# A minibinder against a ubiquitin-like domain, mutation by mutation

Our target comes from a ubiquitin-like domain-containing protein of Alphaproteobacteria: MAKQTLNVTVTYPAAGKPFQDKDAVPTETLASLKARVLTKFGLNEGEESGNLITYVLFKGKERLEDLSVTLQILAGDAGALSLKLSQQIVQGA

We start with this 92-residue minibinder: SSSSSSEAEAIIEKLKKKMSPKKIKFIQQQLKEAKGLPKEQQQQHYNKFLQTLNKLKQKAQQQKGGGQNEELIDLIDMLIALMLKVIKKILS

Folding the sequences together gives this model.
């Protein structure tokens, strides 16, 4: 098995503890990571009281729009990747 | 059980360093104001408050200030998450 792994941390202020995966697979997509993170934090996307609630990942101040990118692309030359999860409420219900 | 109220107060104490006294007073009032109302009115009240918090968050995210906005955004996120839990309880 290849030894290329990433140390991934995803923070979510309301969760109290970060998501941590010290052995993340670099070829994993951001979409896959997001799903694992939402499951770990017990979060669900969807409508609630007329608002659409979604979650978005940030790298620093950059909102990550393309969920098909790999973790390796996001980390670049680093062996670690730190992201922040934020809820987004879309009015319009 | 008032654990949500105690958690909100802790968040507000930290927000006092990041917001004007007027905005803090408004937030405190919003958290208290609906308590005696019928459940449907409580839901409408807290949903409006949630939308206000979301607008405050978006404004903080758009500001060009460096890392000093990160703590403000985090605190607003914590309050939004708390309000979503409160709204869920009312709906159930």
């Amino acid at each position: 098995m290849a030894k290329q792994t990433l140390n991934v941390t995803v923070t979510y202020p309301a969760a109290g503890k970060p998501f941590q995966d010290k052995d993340a697979v670099p070829t994993e997509t951001l979409a896959s990571l997001k799903a694992r993170v939402l499951t770990k934090f017990g979060l669900n996307e969807g409508e609630e009281s007329g608002n659409l609630i979604t979650y978005v990942l940030f790298k620093g101040k950059e909102r990550l729009e393309d969920l098909s990118v790999t973790l390796q692309i996001l980390a670049g030359d680093a062996g670690a990747l730190s992201l922040k999860l934020s809820q987004q409420i879309v009015q319009g219900a | 059980s008032s654990s949500s109220s105690s958690e909100a107060e802790a968040i507000i104490e930290k927000l006092k360093k990041k917001m004007s006294p007027k905005k803090i007073k408004f937030i405190q009032q919003q958290l208290k104001e609906a308590k005696g109302l019928p459940k449907e009115q409580q839901q409408q009240h807290y949903n409006k408050f949630l939308q206000t918090l979301n607008k405050l968050k978006q404004k903080a995210q758009q500001q060009k200030g460096g890392g000093q906005n990160e703590e403000l955004i985090d605190l607003i996120d914590m309050l939004i998450a708390l309000m979503l839990k409160v709204i869920k309880k009312i709906l159930s």

The site consists mostly of target strands, with some adjoining loops. Binder helix 3 reaches the target's Ser49, Asn51 and the stretch from Ser86 to Gln91, while helix 4 meets its Pro13, Ile53, Lys84, Ser86 and Gln87. Every structure and binding effect here is computed, not measured.

## Gln43Glu

We begin on binder helix 3, where Gln43 grazes the target's Ser49. With glutamate there, the mutant ranks about the same as the start. Glu43 hydrogen-bonds to Ser49, apparently to little benefit, so the starting design remains the running best.

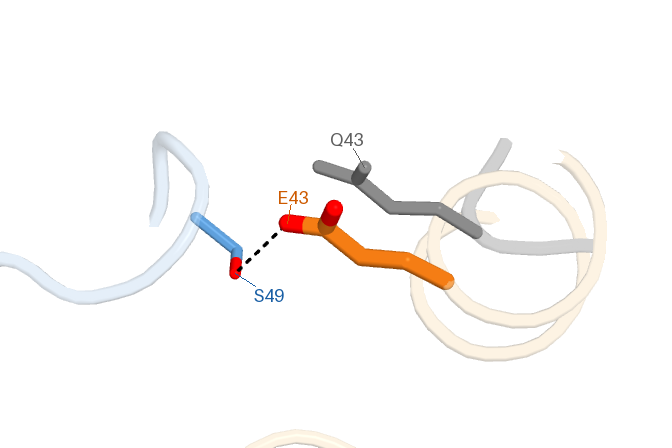
Gln43Glu beside target Ser49, with the old side chain gray, the new one orange and the target blue. Only one of the repeated predictions is pictured each time, with dashes for its possible hydrogen bonds; the text goes by what most predictions agree on, which may be fewer bonds.

## Leu50Met and Glu70Asn

The binder's Leu50, on helix 3, rests against target Ile89, and its Glu70, on helix 4, brushes target Lys84. Changed together, they rank worse. No reliable pose emerges, so we cannot read new contacts or assign blame.

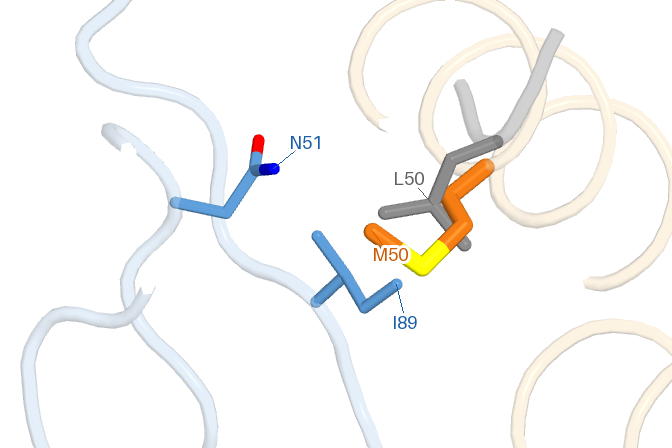
Leu50Met with target Asn51 and Ile89.

## Leu84Phe

On binder helix 4, Leu84 lies against the target's Ile53. Phenylalanine ranks worse and leaves the binder's placement uncertain. The side chain is still hydrophobic, so the trouble may be the ring's size or shape.

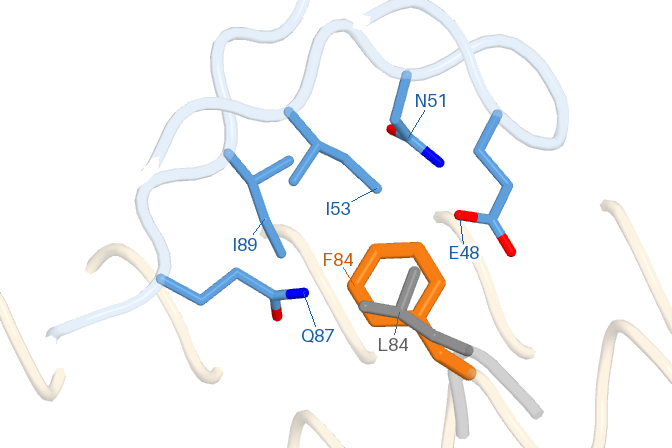
Leu84Phe among target Glu48, Asn51, Ile53, Gln87 and Ile89.

## Ser5Asp

Now we visit binder helix 1, where Ser5 has no lasting contact with the target. Aspartate leaves the ranking essentially unchanged. It finds no partner either, which probably explains why, and we keep serine.

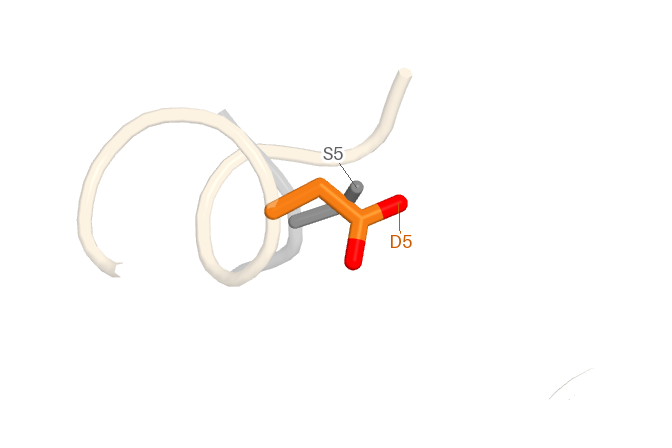
Ser5Asp, with no target residue close enough to draw.

## Gly36Ala and Asn47Ala

Gly36, on binder helix 2, makes no steady contact, while Asn47, on helix 3, hydrogen-bonds to target Asn51 and the backbone of Ser49. The double alanine mutant ranks better and becomes the running best.

Ala47 bonds to Asn51 through its own backbone, and Ala36 stays out of contact. Elsewhere, binder Ile80 and Ile87 gain packing against target Ile89 and Glu48, respectively. A smaller residue at 47 may let the helices settle, and alanine generally favors helices, but we cannot separate the two mutations.

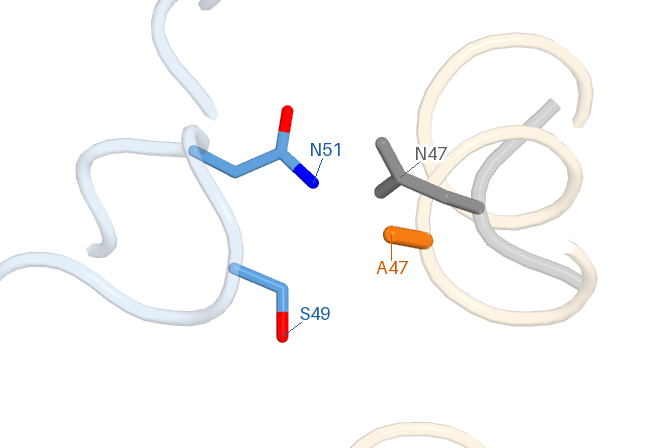
Asn47Ala beside target Ser49 and Asn51.

## Gln61Ser and Ile80Tyr

Gln61, on binder helix 3, just reaches target Gln88, and Ile80, on helix 4, sits against target Gln87 and Ile89. This pair ranks level with the running best and is not kept. The binder docks differently, with neither new residue in steady contact, so the contacts do not explain the tie.

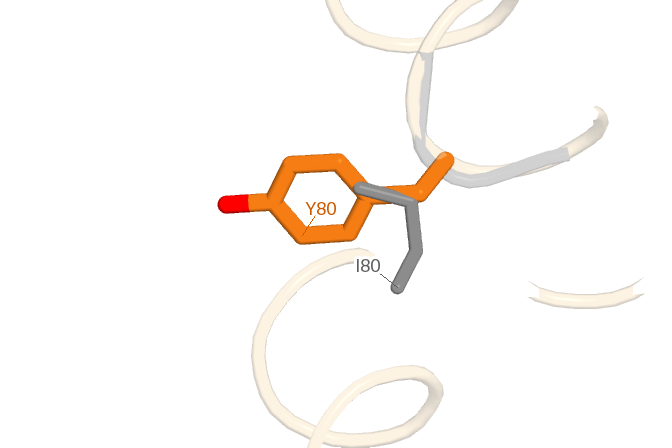
Ile80Tyr, with the old binder overlaid on the new pose and no target residue near enough to draw.

## Lys57Leu

Lys57, on binder helix 3, hydrogen-bonds to target Ser86 and the backbone of Gln87. Put leucine there and the design ranks better, so we carry it forward.

Leu57 only skims target Ser86, Gln87 and Gln88, but look at its neighbors. Binder Gln61 now bonds to Ser86, and binder Asp77 packs against Ser86 and trades its packing on Gln87 for a hydrogen bond. Binder Ile80 loses its packing against target Ile89. Leucine may help by leaving this polar strand to better-placed partners.

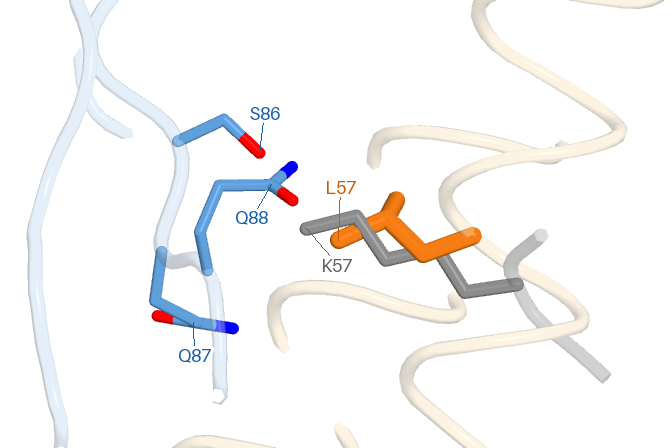
Lys57Leu facing target Ser86, Gln87 and Gln88.

## Ala47Leu and Asp74Leu

Binder Ala47 has that backbone bond to target Asn51. Asp74, on helix 4, leans on target Pro13 and forms a salt bridge with Lys84. With leucine at both positions, the mutant ranks worse. The pose changes and neither leucine holds a contact; added bulk at 47 or lost charge at 74 could be responsible.

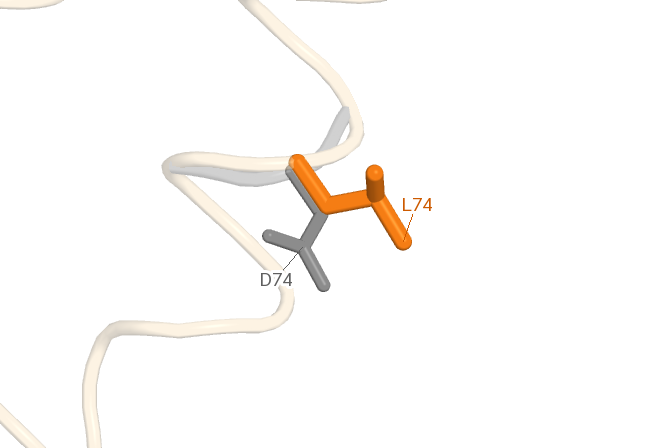
Asp74Leu, with the old binder overlaid on the new pose and no target residue within drawing range.

## Leu57Lys and Asp77Glu

Binder Leu57 lightly touches the target strand from Ser86 to Gln88. Asp77, on helix 4, packs against target Pro13 and Ser86 and hydrogen-bonds to Ser86 and Gln87. Restoring lysine while lengthening the acid hardly moves the ranking, and the running best stands.

Lys57 regains the Gln87 backbone, Glu77 still engages Ser86 and Gln87, and binder Gln61 loses its bond to Ser86. These may simply be comparable ways to satisfy one strand.

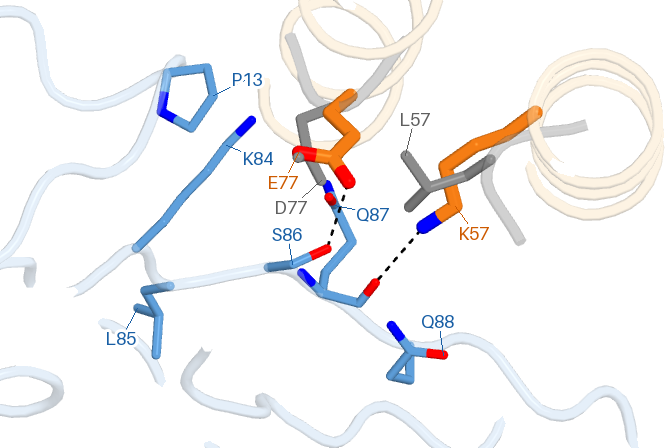
Asp77Glu and Leu57Lys with target Pro13 and Lys84 through Gln88.

## Leu50Phe

We return to binder Leu50, the partner of target Ile89, and change it alone. Phenylalanine ranks far worse. Without a dependable pose, we can only infer that a rigid ring fits poorly where leucine sits.

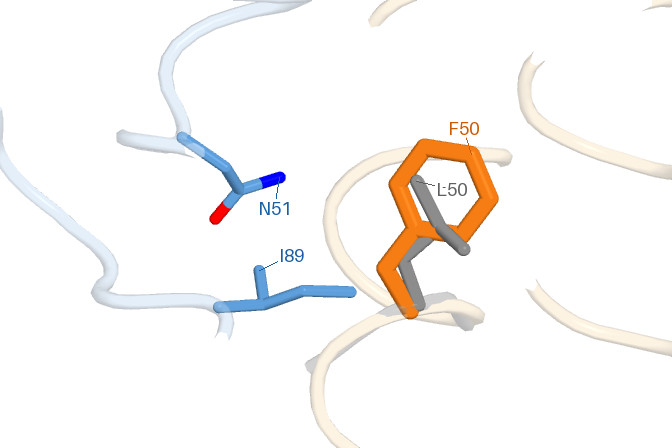
Leu50Phe near target Asn51 and Ile89.

## Asp74Val

Here valine replaces binder Asp74, which contacts target Pro13 and Lys84. The result ranks far worse than the running best. The binder shifts, leaving Val74 without a steady partner. Valine cannot form the salt bridge, and its branching suits helices poorly; either could contribute.

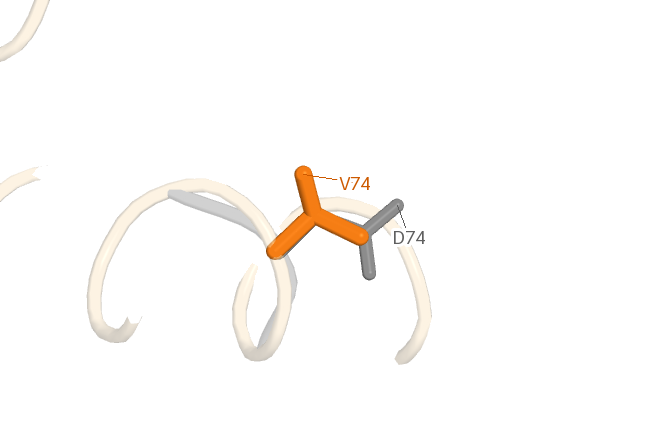
Asp74Val, with the old binder superposed on the new pose and no target residue close enough to show.

## Gly66Trp and Asp74Trp

Gly66, in a binder loop, grazes target Lys61, while Asp74 meets target Pro13 and Lys84. Tryptophan at both ranks far worse.

Trp66 packs against target Phe58 and Lys61, and Trp74 retains Pro13. But the salt bridge goes, as does a hydrogen bond from binder Asp77 to target Gln87. The new packing apparently fails to repay those losses.

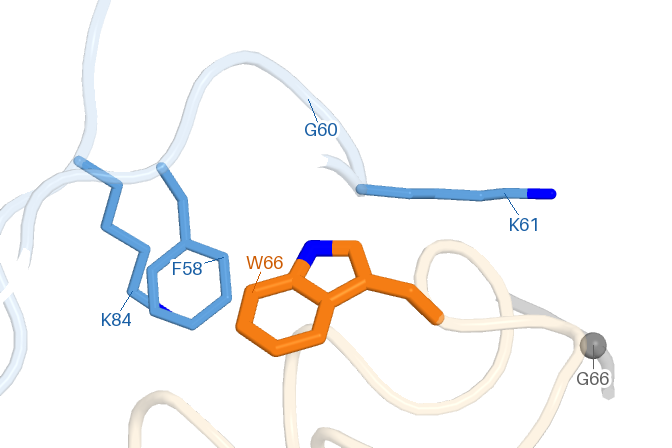
Gly66Trp with target Phe58, Gly60, Lys61 and Lys84, the old binder overlaid on the new pose.

## Asp74Asn and Asp77Leu

Next, both binder aspartates change: Asp74, by target Pro13 and Lys84, and Asp77, by Pro13, Ser86 and Gln87. The mutant ranks about the same and is set aside. It takes another pose, in which neither new residue makes steady contact. The contacts leave this tie unexplained, and it says little about the original pose.

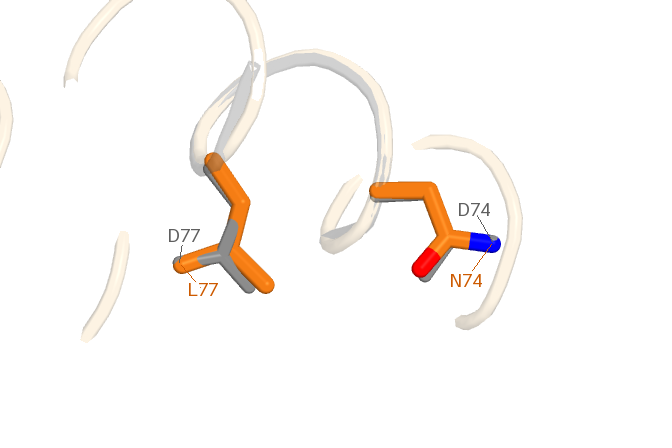
Asp77Leu and Asp74Asn, with the old binder overlaid on the new pose and no target residue near enough to show.

## Leu57Ala

Binder Leu57 makes only glancing contact with target Ser86, Gln87 and Gln88. Trimmed to alanine, it ranks worse. Ala57 has no steady contact, and binder Gln61, Glu70 and Asp77 lose interactions with target Ser86, Lys84 and Pro13, respectively. Leucine's nonpolar bulk may help position the surrounding interface.

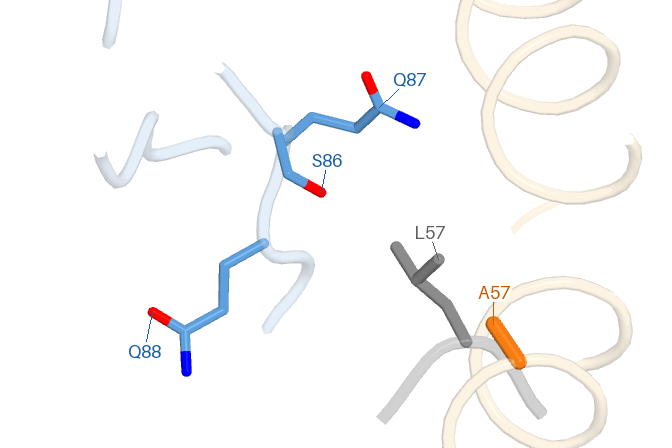
Leu57Ala opposite target Ser86, Gln87 and Gln88.

## Gln51Arg

On binder helix 3, Gln51 hydrogen-bonds to the target's Asn51 and lies against its Gln91. Arginine ranks better, giving us a new running best.

Arg51 preserves those contacts and adds packing against Asn51, plausibly because its longer chain offers more surface while still donating hydrogen bonds. Binder Ala47 now packs against target Ser49, and binder Ile80 takes over from Leu50 against target Ile89.

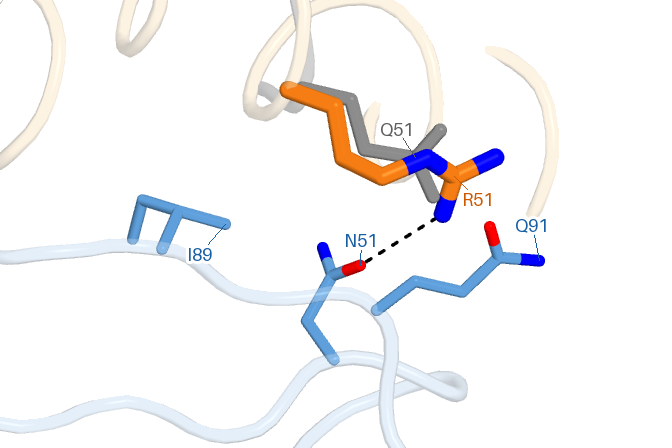
Gln51Arg with target Asn51, Ile89 and Gln91.

## Gln44Asn and Leu84Glu

Gln44, on binder helix 3, brushes target Ser49, and binder Leu84 rests on target Ile53. This combination ranks worse. The pose changes, with neither replacement in steady contact. A charge facing hydrophobic Ile53 is a plausible cause, though that mutation is not tested alone.

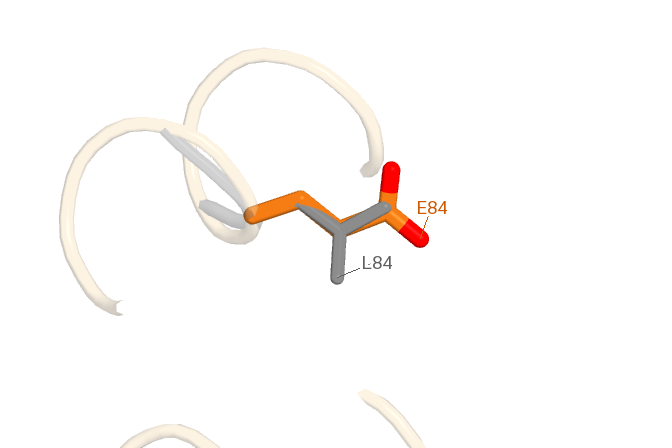
Leu84Glu, with the old binder superposed on the new pose and no target residue within drawing range.

## Ile80Met

Binder Ile80 nestles against target Gln87 and Ile89. With methionine the design ranks better, and we keep it.

Met80 has the same partners. Binder Leu84 gains packing against target Glu48, Asp77 rearranges its hydrogen bonding to favor the backbone of target Gln87, and Ala47 gives up packing against target Ser49. A flexible, unbranched chain may let helix 4 seat more comfortably.

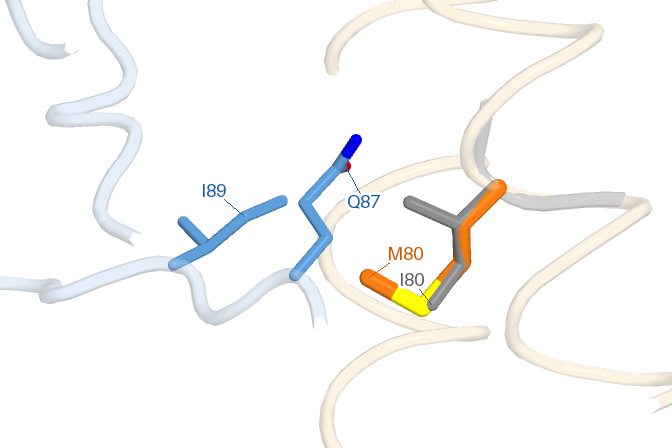
Ile80Met against target Gln87 and Ile89.

## Met78Glu

Met78, on binder helix 4, leans against target Pro13. Glutamate makes no real difference to the ranking, so methionine stays. Glu78 also packs against Pro13, suggesting that either side chain's carbon stem suffices.

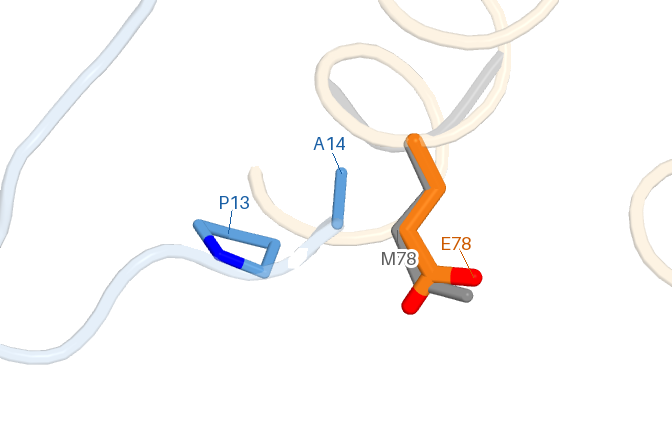
Met78Glu beside target Pro13 and Ala14.

## What this target wants

The overall best carries Gly36Ala, Asn47Ala, Gln51Arg, Lys57Leu and Ile80Met. It ranks far better than the start, and its interface is predicted with confidence.

Here is its sequence: SSSSSSEAEAIIEKLKKKMSPKKIKFIQQQLKEAKALPKEQQQQHYAKFLRTLNKLLQKAQQQKGGGQNEELIDLIDMLMALMLKVIKKILS

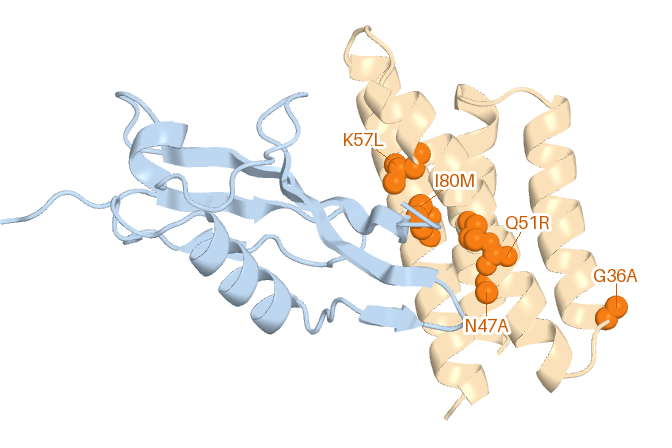
The final complex, with the target pale blue, the binder pale orange and side chains that differ from the start as orange spheres.

The predictions favor nonaromatic hydrophobic side chains over the target's Ile89 and Ile53: leucine at binder positions 50 and 84, and methionine at 80. On helix 3 they favor arginine at 51, reaching target Asn51 and Gln91, and leucine at 57. Alanine at 47 looks useful too, though its benefit is seen only together with Ala36.

Along the target strand from Lys84 to Ile89, the favored pose uses polar partners. Binder Asn54, Gln58, Gln61 and Asp77 supply hydrogen bonds, while Glu70 and Asp74 pair with the lysine.

The predictions argue against phenylalanine at binder positions 50 or 84, alanine at 57, hydrophobic replacements at 74 and, less certainly, a negative charge at 84.